The target is a CdiI immunity protein domain-containing protein from Micromonospora.

Target sequence: MPFETLTYLAQWFHQDYDLLAPTPADLVRDFLATEEPQTVEELRRDLDQLAATDPTEEEVRALWLDHARSSYDPVQHGSSYLEWIRQIREIVAAGS

Starting minibinder sequence: SKAEELYLILKLIYDKLSERIDNLDESEINIVMAMIKIAKLAIKGDPEFEKIEKMLEELLEMVKNIEISNKEQIETVLEKLEEMLKEAEEIINQ

Modelled complex:
Amino acid sequence: MPFETLTYLAQWFHQDYDLLAPTPADLVRDFLATEEPQTVEELRRDLDQLAATDPTEEEVRALWLDHARSSYDPVQHGSSYLEWIRQIREIVAAGS
Amino acid sequence: SKAEELYLILKLIYDKLSERIDNLDESEINIVMAMIKIAKLAIKGDPEFEKIEKMLEELLEMVKNIEISNKEQIETVLEKLEEMLKEAEEIINQ
Repeated sequence: MPFETLTYLAQWFHQDYDLLAPTPADLVRDFLATEEPQTVEELRRDLDQLAATDPTEEEVRALWLDHARSSYDPVQHGSSYLEWIRQIREIVAAGS
Repeated sequence: SKAEELYLILKLIYDKLSERIDNLDESEINIVMAMIKIAKLAIKGDPEFEKIEKMLEELLEMVKNIEISNKEQIETVLEKLEEMLKEAEEIINQ
């Protein structure tokens, strides 16, 4: 299945995710700090592959919320699904 | 404090597994592993938590190998968490 590692990251954002980290970005940083380098590289590749498809907001929403069943909705927090993906990519790039 | 943060995370894991023991699924196992990894990060390299750090490593391996229909394995994990909660509480009360 495509985007397996991005889906795995999204599962970290379960119903109690906000008790584990101060912000969604901090939880992504925790993921990067705890996962094997190979997993982080797979995440980077998933994000690059997704971006290459030039996705719509609805396509990213479907992946992040419906498929991955994440409990973090960027839109309800004043952002967008595309902006959230860009933010994750920036965090991953800064960690390399 | 680190000990209080650790206790909270361990308690969240314990409560989730206790509540979900009859209906646990693979995504919930991934969530538990994530919480264990966050707990390990919170105490990483701290000599005061060396024993608990080893217990977290053991717990992570137990959870990686869990069969979600095997309630005995889940109960064994819960027993390990109880021991770890006591260890964290002892550090809090120092």

All structures and binding outcomes described here are computed predictions, not measurements.

What happens with L41H, which puts histidine in place of a leucine on the binder's second helix that rests against the target's D30, A33 and T34?

Result: The variant is far less likely to bind, by the model, and the starting design remains the running best. No reliable bound arrangement emerges, so there are no new contacts to inspect. A polar ring may be a poor match for the small nonpolar patch that leucine covers.

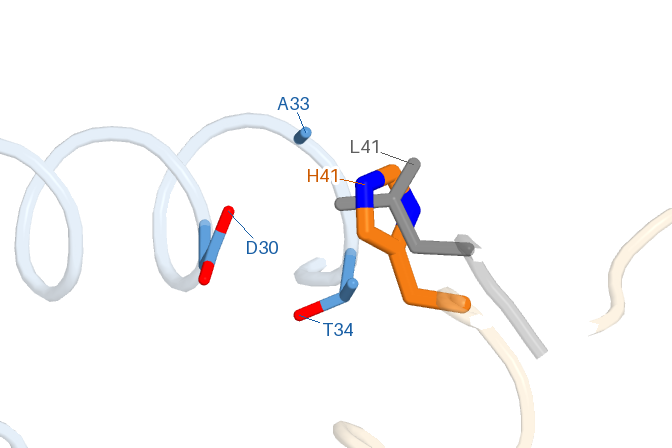
L41H beside target D30, A33 and T34, with the old side chain in gray, the new one in orange and the target's residues in blue. In every panel, a dashed line is a polar contact in that particular model; the text follows the consensus of the predictions, so the two can differ.

How does L41Y fare, offering the same target residues, D30, A33 and T34, a tyrosine instead of that leucine?

Result: It comes out far behind in the prediction, and L41 stays. Again the binder cannot be placed with confidence. Since both rings fail, the site probably suits the size and branched shape of leucine better than a flat, partly polar side chain.

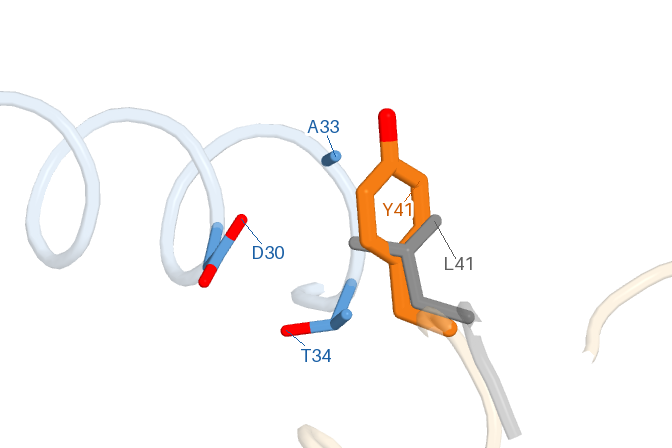
L41Y with the target's D30, A33 and T34.

On the binder's first helix, L8 only grazes target L19. What does shortening it with L8A do?

Result: The substitution is expected to hurt greatly and is dropped. The model finds no convincing complex, which so faint a contact does not explain. Leucine may instead support the binder's own helical packing.

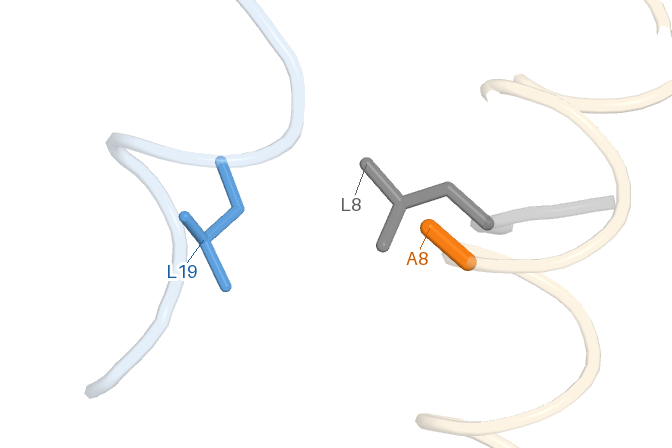
L8A next to target L19.

Binder A34, on the second helix, sits against the target's W12. What follows when A34G removes its methyl group?

Result: This variant is predicted to bind much more tightly and becomes the running best. G34 hardly meets W12, but contacts appear elsewhere: binder L12 with target D16, binder S27 with target Q11, and binder K37 with target W12. Glycine usually costs a helix some stability, but here the extra room may let the binder settle more closely around the bulky tryptophan.

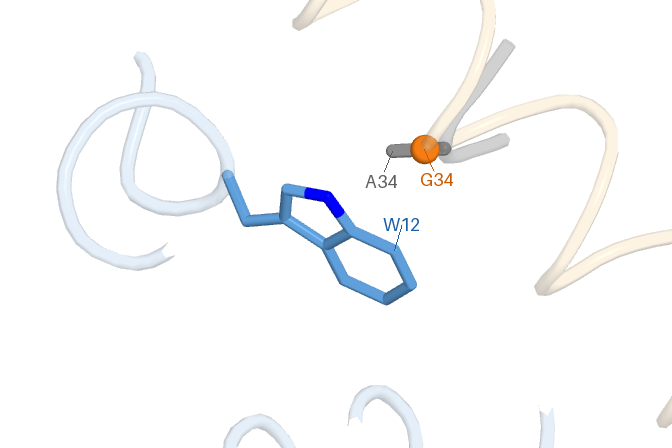
A34G alongside the target's W12.

Does anything change when M33K puts a positive charge on the second helix, where the binder's methionine just brushes target Y8?

Result: Predicted binding is about the same, so M33 is retained. The lysine is just as marginal a neighbor of Y8, suggesting that this position contributes little to the interface.

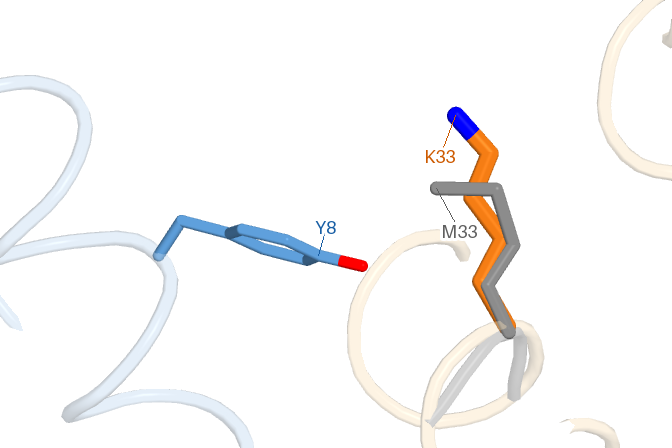
M33K near target Y8.

The binder's E5, on the first helix, has no lasting contact with the target. What comes of reversing its charge with E5K?

Result: The variant comes out ahead in the prediction, and E5K joins A34G in the running best. K5 forms a hydrogen bond to the backbone of target L20. That bond may contribute, but the target is acidic overall, and simply removing a negative charge could matter more.

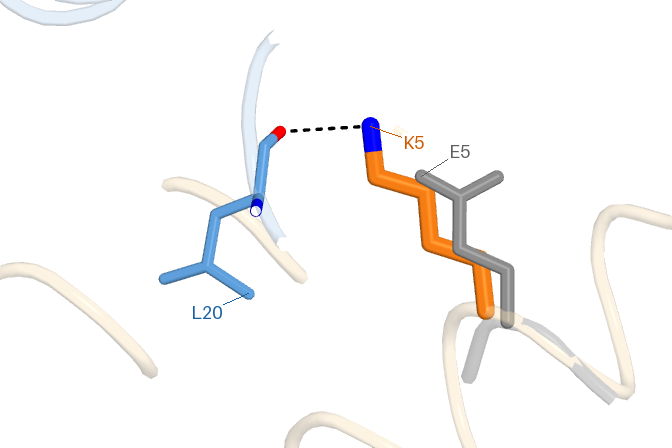
E5K with the target's L20.

In the running best, I31 on the second helix lies against target Q11 and H14. How does trimming it with I31A affect the design?

Result: The substitution is expected to help, and the running best is now E5K/I31A/A34G. A31 still meets H14 but no longer Q11. Binder L12 picks up contact with target L19, while binder K5 loses its hydrogen bond to target L20. As at binder position 34, a smaller side chain may allow a better overall fit.

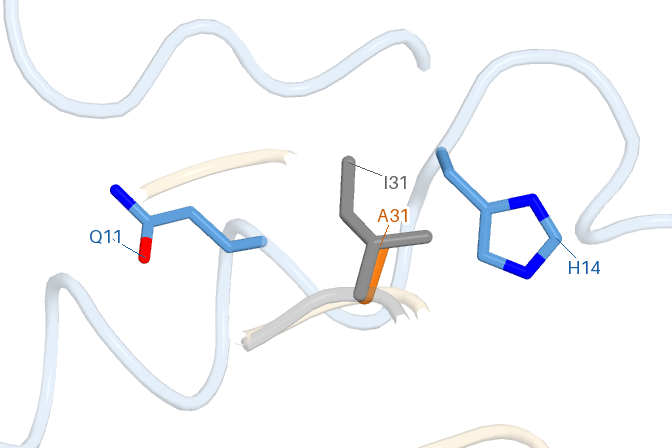
I31A beside target Q11 and H14.

Binder N30, also on the second helix, touches the target's Y8 and Q11 and hydrogen-bonds to Q11. What if N30G takes the side chain away?

Result: The prediction is essentially unchanged, and N30 stays. G30 only skims target Y8, Q11 and W12, while binder M33 now leans on Y8. That new contact may offset the loss, or the hydrogen bond may be worth little when water can take its place.

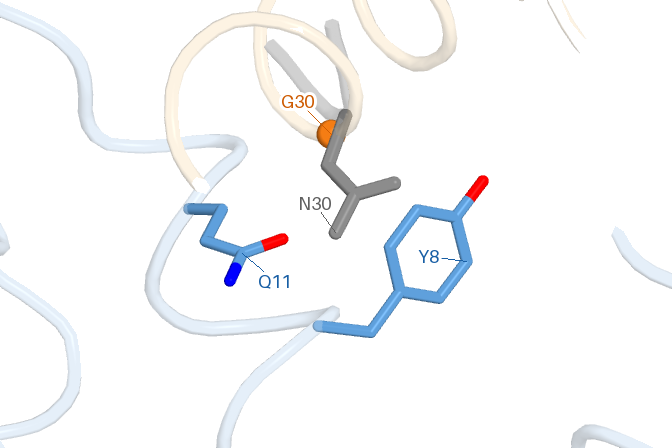
N30G with target Y8 and Q11.

From the second helix, binder K37 hydrogen-bonds to target Y8, lies along target W12, T34 and E35, and forms a salt bridge with E35. How does a neutral polar side chain, K37Q, compare?

Result: The variant is expected to be a much weaker binder and is discarded. Q37 still touches W12 and T34, but the links to Y8 and E35 are gone. Lysine's charged tip appears to supply something that packing alone cannot.

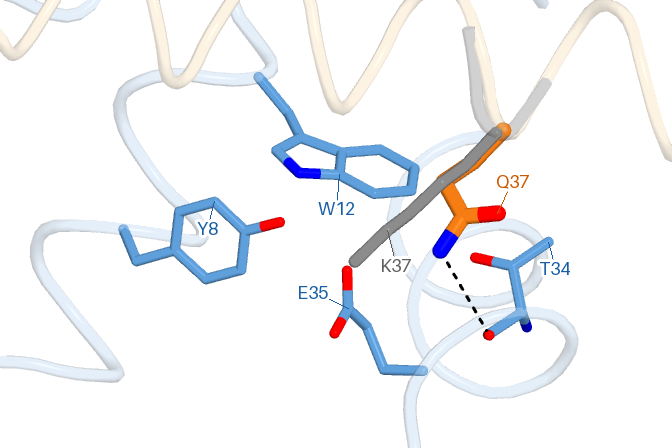
K37Q among the target's Y8, W12, T34 and E35.

Binder G34 makes only glancing contact with target W12. What does G34M, with its long, flexible, nonpolar side chain, do there?

Result: It falls far behind in the prediction, so G34 is kept. The methionine reaches target W12, H14 and L20, but binder S27 and N30 both lose hold of target Q11, hydrogen bond included. The added bulk probably props the helix away from the target, making local contacts at its neighbors' expense.

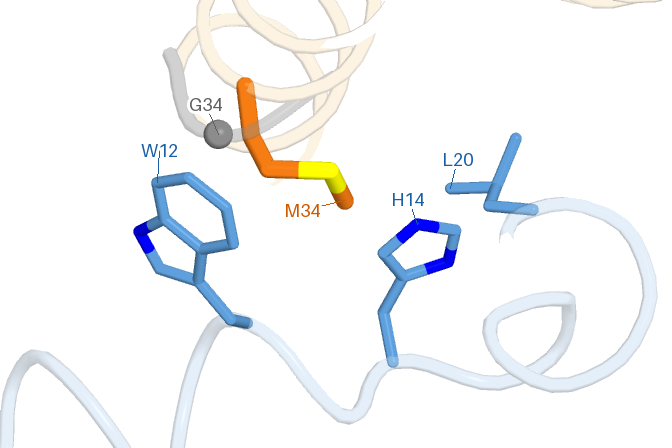
G34M with target W12, H14 and L20.

And what of G34A, which restores the original alanine where glycine now just grazes the target's W12?

Result: This variant is predicted to bind more weakly, and glycine stays. A34 rests on W12 again, with no other contact changes to explain the drop. The order of glycine, then alanine, then methionine suggests that space is what matters at this position.

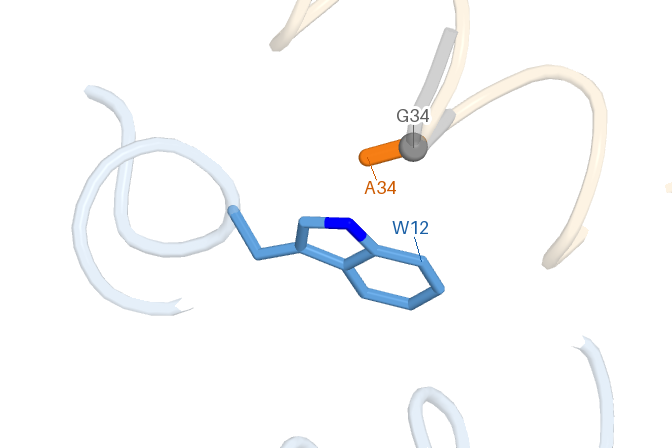
G34A beside target W12.

In a loop of the binder, D25 forms a salt bridge with the target's R69. What is the effect of the charge reversal D25K?

Result: The design is about as likely to bind as before, by the model, and the substitution is not adopted. K25 has no steady partner on the target. The salt bridge seems dispensable, perhaps because a charge pair on a mobile, water-exposed loop adds little.

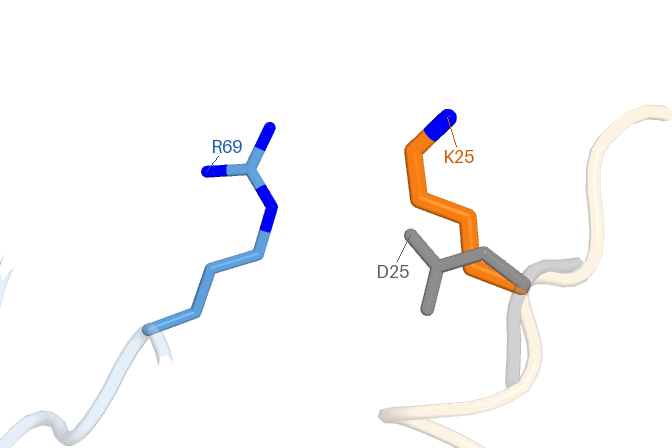
D25K and the target's R69.

Binder L12, on the first helix, nestles against target D16 and L19. How does the design respond to the larger aromatic side chain of L12F?

Result: The substitution is expected to hurt badly, and L12 remains. F12 keeps the contact with D16 but not with L19. That loss alone may not account for so large a drop, and the rigid ring could also fit poorly in the space that leucine fills.

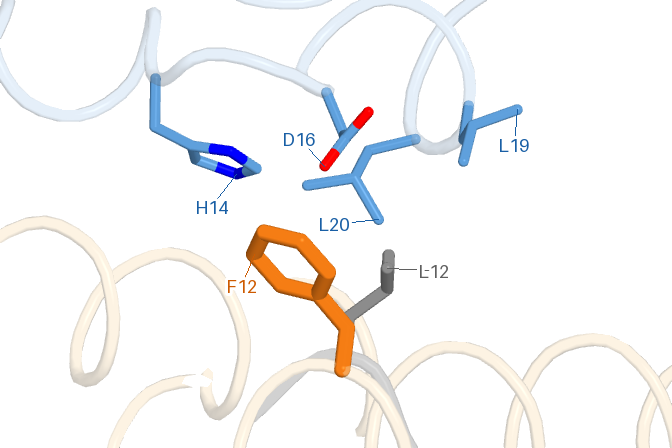
L12F with target H14, D16, L19 and L20.

On the second helix, binder I38 contacts the target's W12 and L20. What happens when I38E brings an acid to these nonpolar neighbors?

Result: The prediction comes out about level, leaving I38 in place. E38 touches target W12, L20, L27 and D30, with its charge close to the like charge of D30. Binder K5 regains its hydrogen bond to the target L20 backbone, while binder L12 parts from target L19 and binder M35 from target L20. Glutamate's methylene groups may preserve enough packing for gains and losses to cancel.

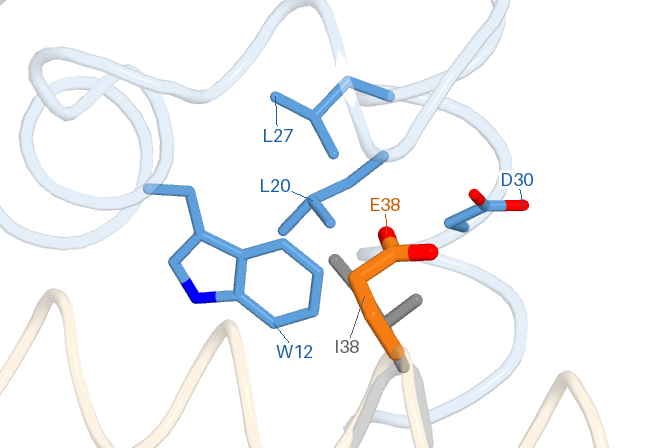
I38E among target W12, L20, L27 and D30.

In the running best, K5 only lightly touches target L20. What difference does K5Y make?

Result: Little change in binding is predicted, and K5 is retained. Y5 lies against L20 and hydrogen-bonds to its backbone without any clear benefit. A positive charge therefore seems unnecessary here.

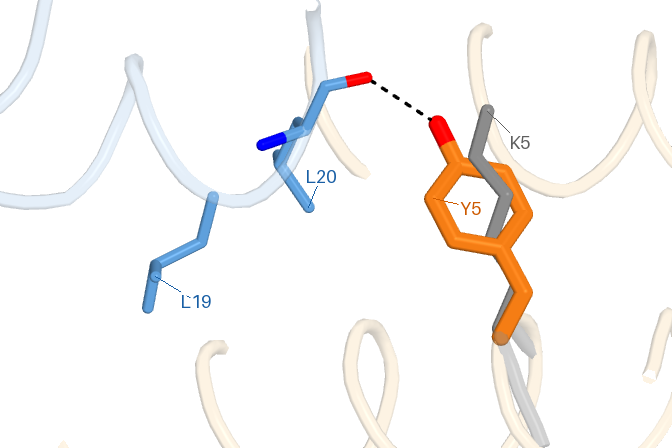
K5Y near the target's L19 and L20.

What about K5L, which swaps the same lysine, at the fringe of target L20, for a purely nonpolar residue?

Result: It ties, roughly, with the running best in the prediction and is not carried forward. L5 makes only faint contact with target L19 and L20. With lysine, tyrosine and leucine performing alike, the earlier gain from E5K most plausibly comes from losing the glutamate.

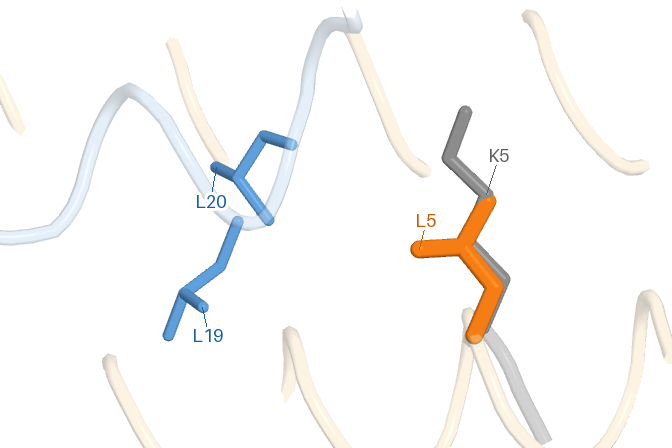
K5L with target L19 and L20.

I38L keeps the size of the binder's isoleucine, which rests on target W12 and L20, but moves its branch point. Does the shape matter?

Result: The substitution is expected neither to help nor to hurt, so I38 stays. L38 holds on to W12 and L20 and also reaches target L27 and D30, while binder L12 replaces binder I9 against target L20. Position 38 appears tolerant, at least of side chains that maintain contact with W12 and L20.

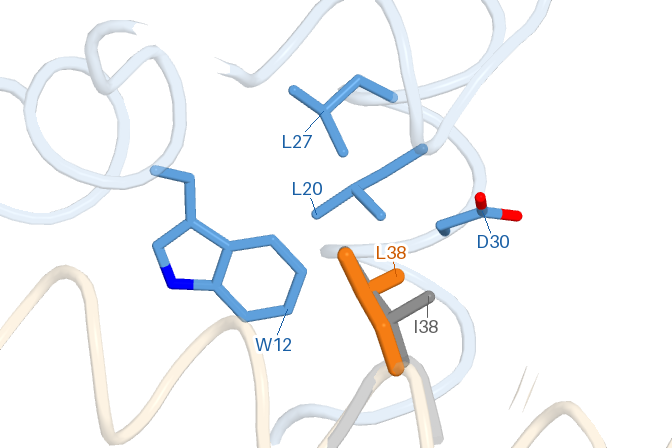
I38L beside the target's W12, L20, L27 and D30.

Back on the first helix, binder L8 scarcely reaches target L19. What does enlarging it with L8F bring?

Result: The variant is predicted to bind about as tightly as the running best, which keeps L8. F8 settles against L19, but binder L12 loses that same partner, so one contact seems to be traded for another. Taken with L8A, this suggests that position 8 needs nonpolar bulk more than a particular shape.

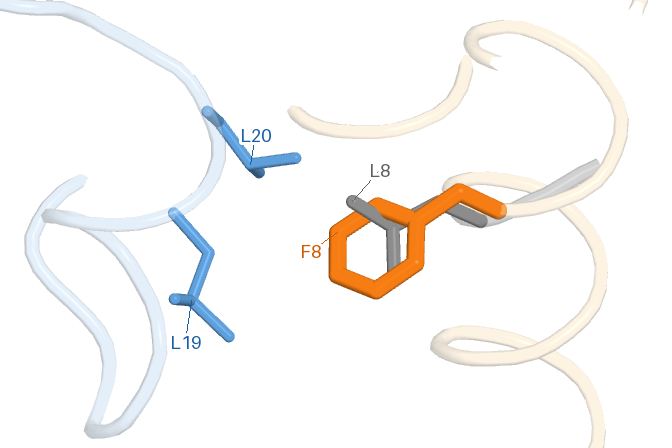
L8F alongside target L19 and L20.

How does N30R fare, placing a long, positively charged arginine where the binder's asparagine touches target Y8 and Q11 and hydrogen-bonds to Q11?

Result: It is expected to be a weaker binder, and N30 is kept. R30 makes the same contacts, including the hydrogen bond, so they do not explain the decline. Because glycine is tolerated here, arginine's size or charge is a possible cause.

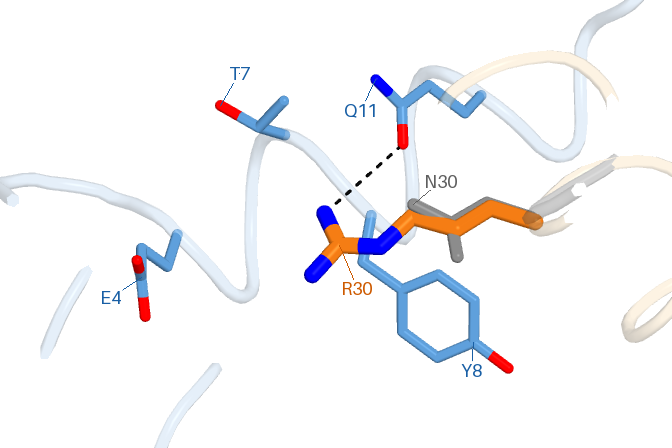
N30R with the target's E4, T7, Y8 and Q11.

The best design overall is E5K/I31A/A34G. It comes out far ahead of the starting design in the prediction, and its interface is modelled with confidence.

Final sequence: SKAEKLYLILKLIYDKLSERIDNLDESEINAVMGMIKIAKLAIKGDPEFEKIEKMLEELLEMVKNIEISNKEQIETVLEKLEEMLKEAEEIINQ

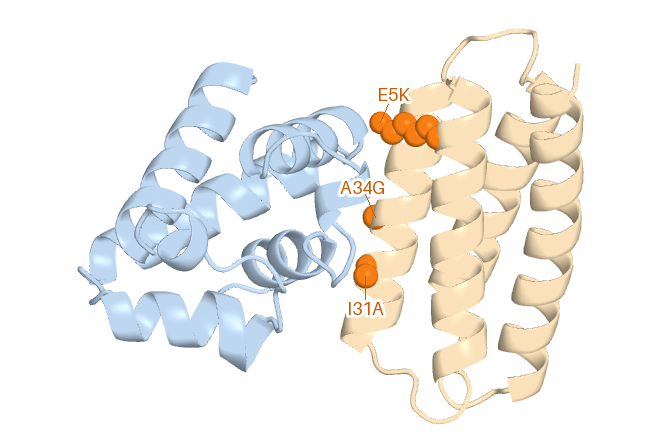
The whole final complex, with the target in pale blue, the binder in pale orange and the side chains that differ from the start as orange spheres.

Against this target, the predictions favor a binder whose second helix combines well-matched anchors with small residues that leave room. The anchors are a lysine at binder position 37, which engages target Y8, W12, T34 and E35, and a leucine at 41, which covers target D30, A33 and T34. The small residues are glycine at binder position 34, opposite target W12, and alanine at 31, against target H14. On the first helix, the predictions favor leucine at 12, against target D16 and L19, a large nonpolar residue at 8, and lysine, tyrosine or leucine rather than glutamate at 5.

The model allows more freedom elsewhere on the binder. Position 38 accepts isoleucine, leucine or glutamate, each touching target W12 and L20, positions 25 and 33 accept lysine, and position 30 accepts glycine. The changes to avoid, as predicted, are histidine or tyrosine at 41, phenylalanine at 12, alanine at 8, neutral glutamine at 37, arginine at 30 and added bulk at 34. Extra contacts from a single side chain are a poor guide to predicted binding here, so judge each substitution by how the whole binder sits on the target.